User: The target is PTS sugar transporter subunit IIB from Bacillota.

Target sequence: MKRITLMCAGGMSSSLLETKVRAAIEKMGVECTVKAVGYSVMDRYFDKTDVFLLAPQVRYQLKRLEEVCNEKGIPIAAMNPIDYGRMNGEAILKQALSILNINENII

Starting antibody Fv, numbered sequentially along each chain: VH: EVQLVESGGGLVQPGGSLRLSCAASGFTSSSGLMHWVRQSPGKGLEWVARINLSTGSTRYADSVKGRFTISADTSKNTAYLQMNSLRAEDTAIYYCSRSSPTSPSEMAYWGQGTLVTVSS VL: DIQMTQSPILLSASVGDRVTITCRASQDIKTWLAWYQQRTNGSPRLLIYSADDLASGVPSRFSGSRSGTDFTLTISSLQPEDEADYYCQQSKNYPFTFGAGTKVEIK

Predicted complex (target, then binder):
């Protein structure tokens, strides 16, 4: 089981994105969990995350967060902005799975 | 109003068979993991088996491999545990459990349990 | 298999006391640790998941913590309804394994 953490600016869009990614997890049958979190509570999630994906609104933080994540061995990347703008949960999930090196056919 | 209800327990002789059912209601999705866990005075809580409801993938504790089969019928929201070649040490209360949307690897929902007694 | 060693086996305390229960994993399980409560004649009830996350509907007097492979469940002010058995459980690797339990009694 792997933990996907979505770092968002907060608010209603983060809840919708989490719901869309969770629906994609269920549809594909992969053994992952997803949680969307705001920047202010991110420190609680470094030890509870196998991959971070950053929303475009917080992409300016990526370079700094990469330093922290690299020290802890946690992969981090920015979401594809087109996939985020469309709330494409399946595409965002596939980006996370690619980073985790998880093959869809292993299930 | 999420609910899990186990049934099918009872008294059986060694070498016998039982089929346990776990009926789920109030879940908005037929995906995720379903587990069977048993509890006995001698061994406490012991994980038995799980099924991935989306893929049908199964895993078993070594103590039950080859004797127990977990399955599910997602159209009925029901999981099953077929128990064959039962032994006295299989005597326990059997629970089914399911993860919540926020912690699918943990056993957030549990049924009331069904008692299996294996005795001459 | 990962073994979970739980202590104490029996704990007797008064209403209002601070109670701690410990659980040690035989190898690194990161934060894949849950705590359950089981009252007499009841089913297990999830209290804590991911080592320190409080489950929905669980009173805030319950908390979890982690130091390496050592995990602690704390009840900040014991209440009469907290008389129960308590179990830790790891979900890092199959087979999932439970501690032997701690019985908490009210004096």
């Amino acid at each position: 089981m792997k933990r996907i953490t979505l770092m968002c600016a907060g608010g209603m869009s983060s809840s919708l994105l989490e719901t869309k990614v969770r629906a994609a997890i269920e549809k594909m049958g992969v053994e992952c969990t997803v949680k969307a979190v705001g920047y202010s509570v991110m420190d609680r999630y470094f030890d509870k995350t196998d991959v971070f994906l950053l929303a475009p609104q917080v992409r300016y933080q990526l370079k700094r967060l990469e330093e922290v994540c690299n020290e802890k061995g946690i992969p981090i990347a920015a979401m594809n902005p087109i996939d985020y703008g469309r709330m494409n949960g399946e595409a965002i999930l596939k980006q996370a799975l690619s980073i985790l090196n998880i093959n869809e056919n292993i299930i | 109003e999420v609910q899990l209800v186990e049934s099918g327990g009872g008294l059986v002789q060694p070498g016998g068979s039982l089929r346990l059912s776990c009926a789920a209601s109030g879940f908005t999705s037929s995906s995720g993991l379903m587990h069977w866990v048993r509890q006995s005075p001698g061994k406490g809580l012991e994980w038995v088996a799980r099924i991935n409801l989306s893929t049908g993938s199964t895993r078993y504790a070594d103590s039950v491999k080859g004797r127990f089969t977990i399955s599910a019928d997602t159209s009925k929201n029901t999981a099953y545990l077929q128990m064959n070649s039962l032994r006295a040490e299989d005597t326990a209360i059997y629970y089914c459990s399911r993860s919540s949307p926020t912690s699918p690897s943990e056993m957030a929902y549990w049924g009331q349990g069904t008692l299996v007694t294996v005795s001459s | 298999d990962i073994q979970m060693t739980q202590s104490p086996i029996l704990l007797s305390a008064s209403v209002g006391d601070r109670v701690t229960i410990t659980c040690r994993a035989s190898q690194d399980i990161k934060t894949w640790l849950a705590w359950y409560q089981q009252r007499t004649n009841g089913s297990p009830r999830l209290l804590i998941y991911s080592a320190d996350d409080l489950a929905s509907g669980v009173p805030s007097r319950f908390s979890g913590s982690r130091s390496g492979t050592d995990f602690t469940l704390t009840i900040s002010s014991l209440q009469p309804e907290d008389e129960a058995d308590y179990y830790c459980q790891q979900s890092k690797n199959y087979p999932f394994t439970f501690g032997a339990g701690t019985k908490v009694e009210i004096k």

All structures and binding effects here come from computation rather than measurement.

I'm tempted to drop heavy L33->R + light W32->I from the panel. Would that mean missing a better binder?

Reply: No, drop it; predicted binding declines. In the parent sequence, heavy L33 in CDR-H1 grazes target M1 and E31, while light W32 in CDR-L1 rests against target M1 and R3. The variant cannot be placed reliably on the target, so its contacts are unknown, and neither edit can be blamed alone.

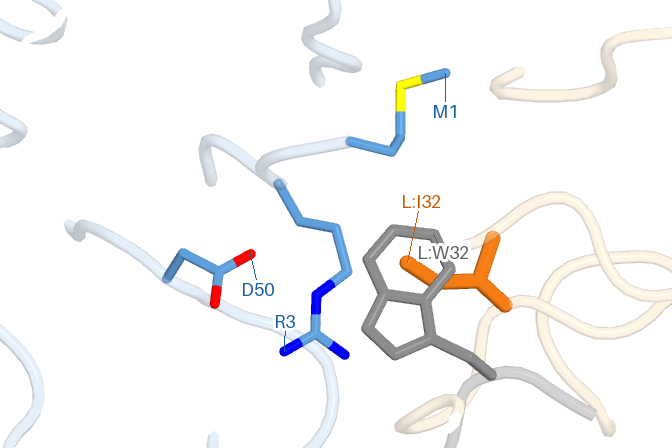
Light W32->I is shown near target M1, R3 and D50, with the old side chain gray, the new one orange and target residues blue. These views use one predicted model apiece and draw its polar contacts as dashes; the description keeps to bonds found in a majority of the models.

User: Should I prioritize heavy N52->S + heavy T55->D when choosing which binders to make?

Reply: No, deprioritize it; modelled binding falls. Both CDR-H2 residues meet target G29 in a loop: heavy N52 hydrogen-bonds to its backbone and heavy T55 lies against it. Serine may be too short to keep that bond, and aspartate may be unwelcome near target E31, but there is no dependable pose to check either idea.

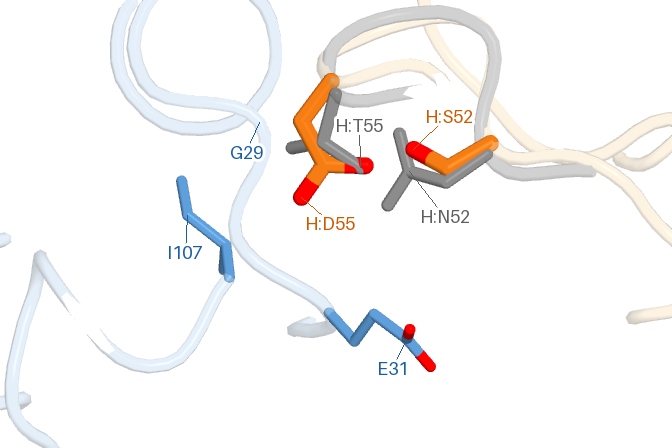
Heavy N52->S + heavy T55->D is overlaid on the parent's pose beside target G29, E31 and I107.

User: Estimate whether heavy S31->Q improves, impairs, or maintains binding.

Reply: It likely impairs binding, according to the prediction. Heavy S31 in CDR-H1 sits against E26 on a target helix. The longer glutamine may not fit there, although the variant's placement is too uncertain to show this.

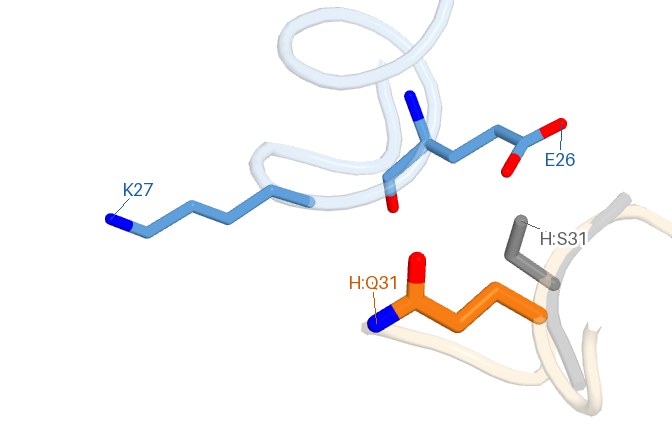
Heavy S31->Q is shown with target E26 and K27.

User: Would I miss a better binder by dropping light T31->E + light W32->Q?

Reply: No, drop it; binding is expected to decline. Light T31 hydrogen-bonds to target R3 and the backbone of target D47, and light W32 covers target M1 and R3. No reliable pose emerges for the variant. Plausibly, glutamate is repelled by target D47 or glutamine offers too little packing surface, but the effects cannot be separated.

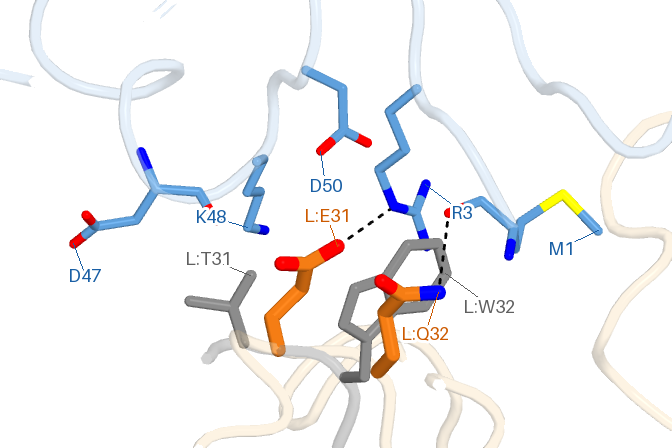
Light T31->E + light W32->Q is shown among target M1, R3, D47, K48 and D50.

User: Does heavy N52->L + heavy S54->L deserve priority?

Reply: No, move it down the list; computed binding falls. Heavy N52 and S54 hydrogen-bond to the target backbone at G29 and E26, respectively. Leucine side chains can make neither bond and add bulk to CDR-H2. With both changed and no trustworthy pose, it is unclear which matters.

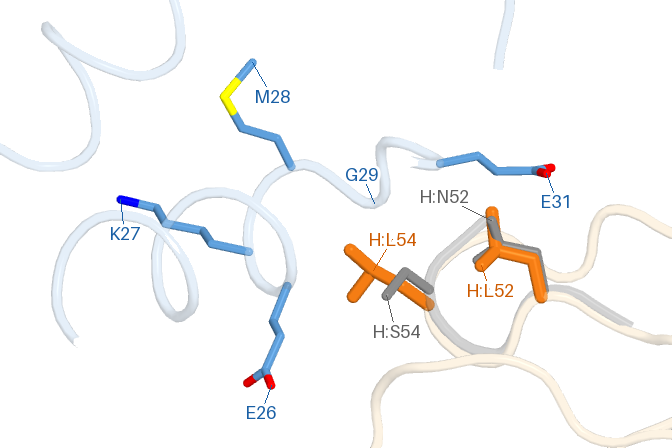
Heavy N52->L + heavy S54->L is overlaid on the parent's pose near target E26, G29 and E31.

User: Is heavy S54->V likely to improve, impair, or maintain binding?

Reply: It is predicted to improve binding greatly. Heavy S54 gives up its hydrogen bond to the backbone of target E26, and the valine settles against target G29. Glycine leaves its backbone exposed, so a compact nonpolar group may gain more by covering it than serine gains from a bond that water can also supply. This variant becomes the parent sequence.

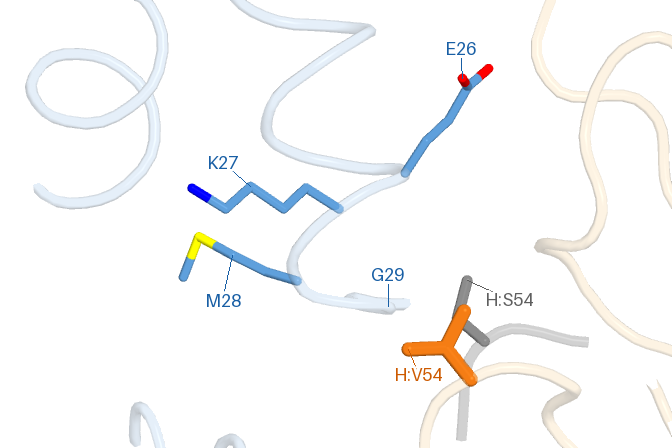
Heavy S54->V is shown beside target E26, K27, M28 and G29.

User: I'm inclined to cut heavy V54->I + heavy P104->F. Would I lose a better binder?

Reply: No, cut it; predicted binding declines. Heavy I54 touches target G29 just as valine does. In CDR-H3, heavy P104 lies against target R3 and T33, both on strands, whereas phenylalanine meets target M1, V30 and E31 instead. Losing the strand contacts or proline's rigidity could be the cost, though the larger isoleucine may contribute.

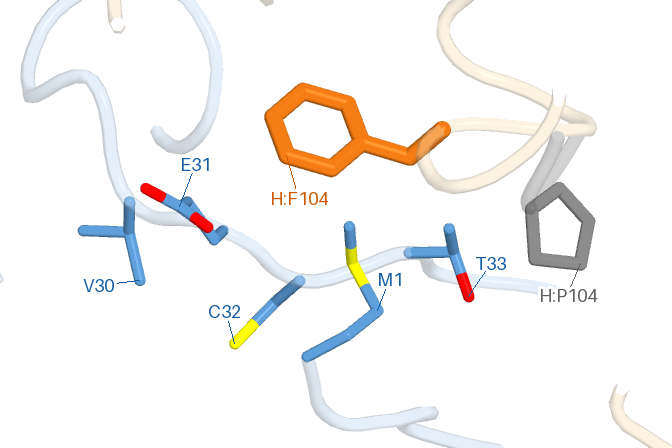
Heavy P104->F is shown near target M1, V30, E31 and T33, with the old binder overlaid on the new pose.

User: Should I put heavy R50->K + light W32->I among the first to make?

Reply: Yes, prioritize it; modelled binding rises. Lysine at heavy 50 in CDR-H2 keeps the salt bridge that arginine makes with target E31. Light I32 stays against target R3 but lacks tryptophan's contact with target M1. These contacts do not explain the gain. Light W32->I also appears in the weaker variant with heavy L33->R, so its own effect is unresolved. Both edits join heavy V54 in the parent sequence.

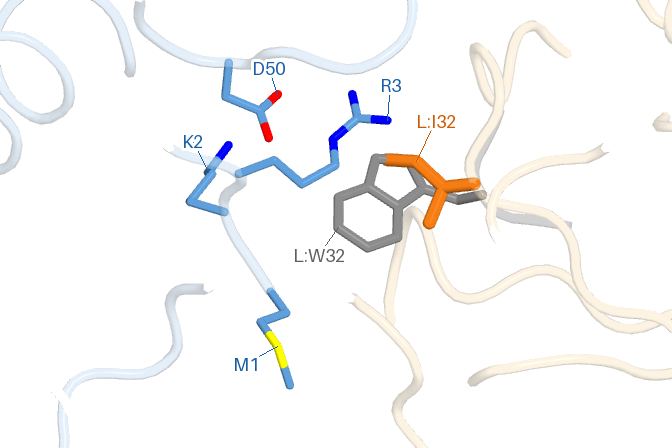
Light W32->I is shown with target M1, K2, R3 and D50.

User: Estimate how heavy K50->R + heavy E106->G affects binding.

Reply: It likely impairs binding, with a large predicted drop. Arginine still pairs with target E31, but glycine in CDR-H3 loses the contact that heavy E106 makes with target M1. Elsewhere, heavy N52 loses a hydrogen bond to target E31, heavy T55 leaves target G29, and heavy T102 leaves target R22.

New contacts apparently do not compensate: heavy P101 leans on target R22, light T31 reaches target K48, and light Y94 hydrogen-bonds to target E31. Glycine may loosen the loop, but the return to arginine could also matter.

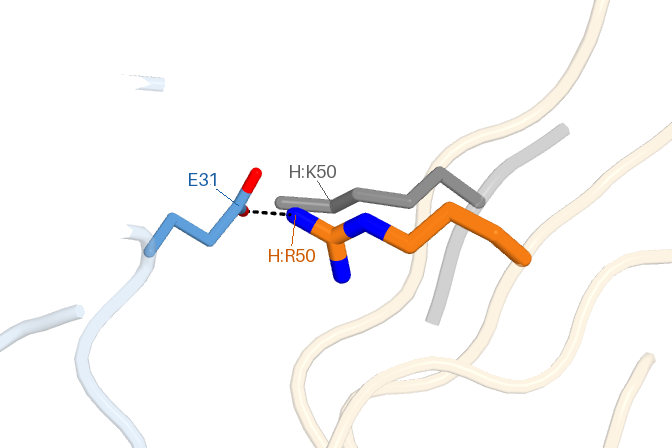
Heavy K50->R is shown with target E31.

User: If I leave heavy S103->G off the panel, am I missing a better binder?

Reply: No, leave it off; computed binding declines sharply. Serine and glycine both only brush target T33, so the local contact does not account for this. Farther away, the hydrogen bond from heavy N52 to target E31 disappears. One inference is that serine helps shape CDR-H3, and a more flexible loop alters how the antibody sits.

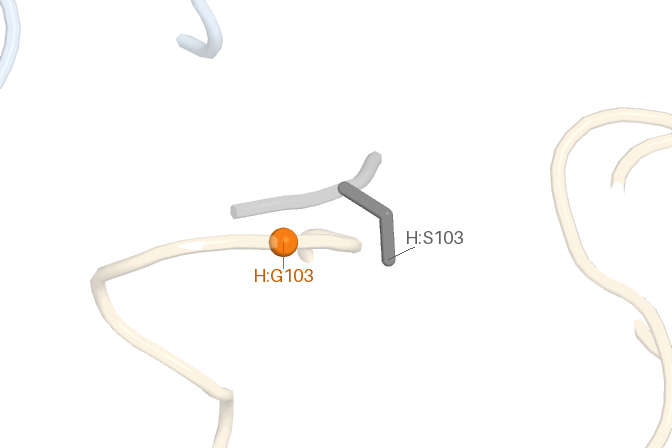
Heavy S103->G is shown, with no target residue near enough to draw.

User: Should light D52->S be a priority?

Reply: No, deprioritize it; predicted binding falls steeply. Light D52 in CDR-L2 forms a salt bridge with K48 on a target loop, which neutral serine cannot do. The variant has no reliable bound arrangement. The charge pair seems important, even though light D53 also pairs with that lysine in the parent sequence.

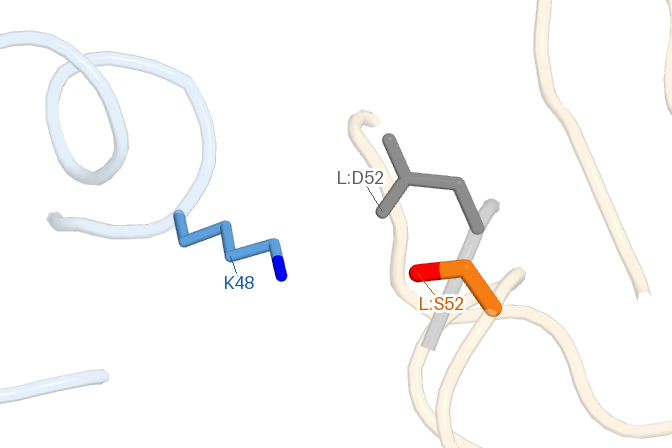
Light D52->S is shown next to target K48.

User: Would heavy S31->H + light D52->Q improve, impair, or maintain binding?

Reply: It is expected to impair binding severely. Histidine puts a ring where the small heavy S31 meets target E26, and glutamine removes the charge that pairs light D52 with target K48. The new contacts cannot be modelled with confidence. Other single edits at both positions weaken predicted binding, so either could contribute.

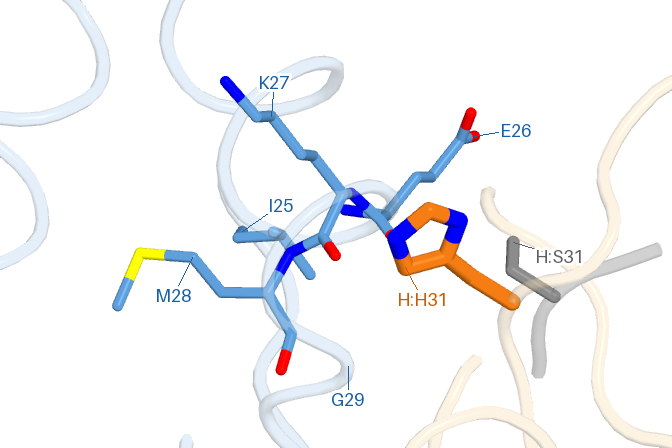
Heavy S31->H is overlaid on the parent's pose beside target I25 through G29.

User: I'm tempted to skip light Y94->P. Would that cost me a better binder?

Reply: No, it is predicted to bind about the same. Light Y94 in CDR-L3 only skims target E31, and proline makes no consistent target contact, while heavy T55 picks up a contact with target I107. The tyrosine seems to contribute little here. The parent sequence stays as it is.

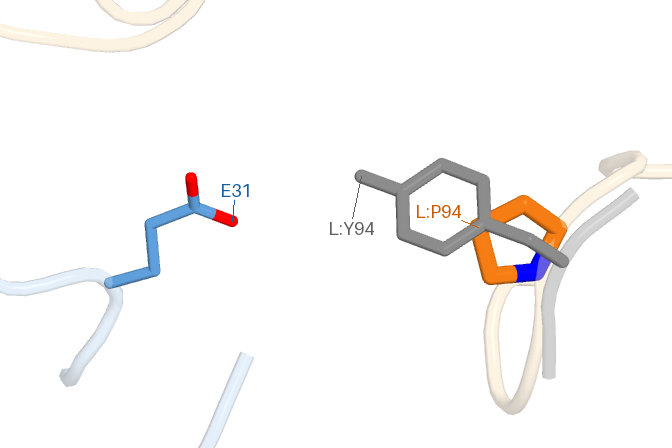
Light Y94->P is shown near target E31.

User: When choosing what to make, should I favor light S50->D?

Reply: No, deprioritize it; modelled binding falls. Light S50 in CDR-L2 rests against target K48. Aspartate keeps that contact and adds salt bridges to target R3 and K48, but heavy N52 loses its hydrogen bond to target E31. Stripping water from another carboxylate, close to light D52 and D53, may cost more than the new bridges return.

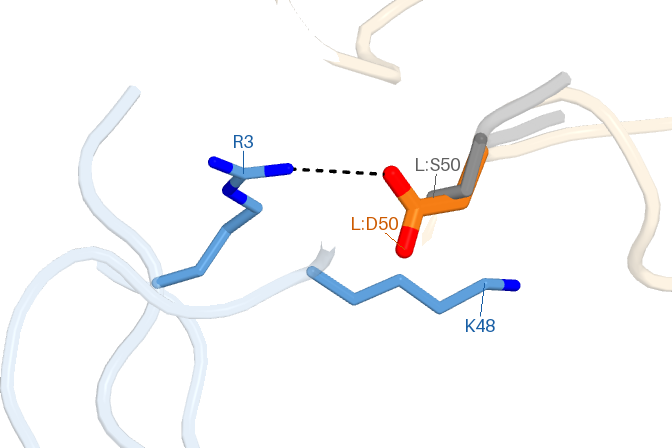
Light S50->D is shown with target R3 and K48.

User: What is your estimate for light T31->W: better, worse, or unchanged binding?

Reply: Likely much worse, by the prediction. Threonine hydrogen-bonds to target R3 and the backbone of target D47, whereas tryptophan lies across target D47, K48 and T49 without those bonds. The heavy chain is affected too: its P104 and S105 gain contact with target M1, but its P104 leaves target R3. Hydrogen bonds from heavy N52 to target E31 and from the heavy P101 backbone to target R22 also vanish. The bulky ring may shift the whole interface.

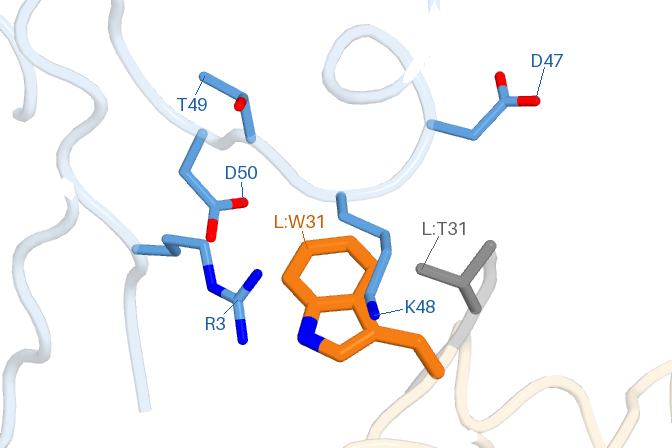
Light T31->W is shown among target R3, D47, K48, T49 and D50.

User: Would dropping heavy S29->R + light D52->Q mean passing over a better binder?

Reply: No, drop it; expected binding declines greatly. Heavy S29 in CDR-H1 hardly reaches target E26, while light D52 pairs with target K48. The variant gives no dependable pose. Losing that salt bridge is a plausible cause, since every variant replacing light D52 fares far worse, but an effect of the arginine cannot be excluded.

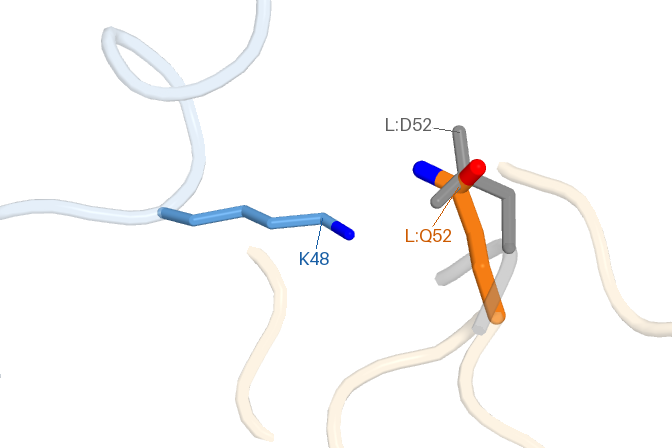
Light D52->Q is shown beside target K48.

User: Which design comes out best, and what does this target want from a binder?

Reply: The best carries heavy R50->K + heavy S54->V + light W32->I. It is predicted to bind far better than the starting antibody, and its interface is modelled with confidence.

Its sequence is: VH: EVQLVESGGGLVQPGGSLRLSCAASGFTSSSGLMHWVRQSPGKGLEWVAKINLVTGSTRYADSVKGRFTISADTSKNTAYLQMNSLRAEDTAIYYCSRSSPTSPSEMAYWGQGTLVTVSS VL: DIQMTQSPILLSASVGDRVTITCRASQDIKTILAWYQQRTNGSPRLLIYSADDLASGVPSRFSGSRSGTDFTLTISSLQPEDEADYYCQQSKNYPFTFGAGTKVEIK

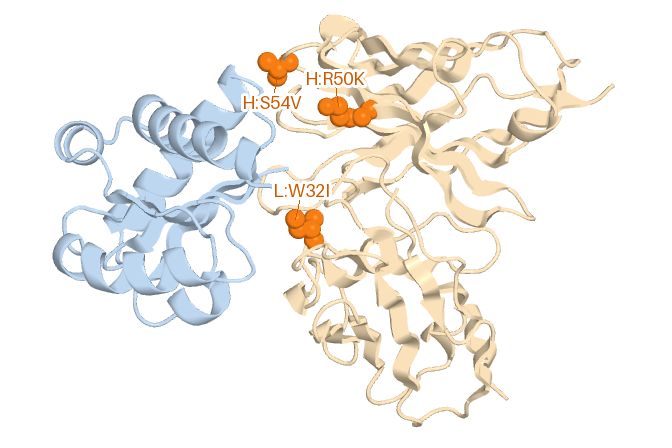
The whole final complex shows the target in pale blue and the binder in pale orange, with side chains that differ from the start as orange spheres.

On the heavy chain, the predictions favor a close fit around the target loop holding G29 and E31. The clearest gain is a compact nonpolar valine at heavy 54, against target G29 alongside heavy T55. Leucine and isoleucine appear there only in weaker paired variants, so the size limit is uncertain. Target E31 suits a positive residue at heavy 50, lysine in the best design, and a hydrogen bond from heavy N52, whose loss recurs in weaker variants.

Nearby, the predictions favor a small serine at heavy 31 against target E26. They also favor leaving CDR-H3 intact, with heavy P101 and T102 at target R22, heavy P104 on target R3 and T33, and heavy E106 on target M1.

On the light chain, they favor a small hydrogen-bonding residue, light T31, between target R3 and D47, nonpolar packing from light 32 on target R3, and acidic light D52 and D53 facing target K48. Light 94 tolerates proline. They disfavor neutralizing light D52, adding an acid at light 50, enlarging position 31 of either chain, and introducing glycine into CDR-H3, most clearly at heavy 103.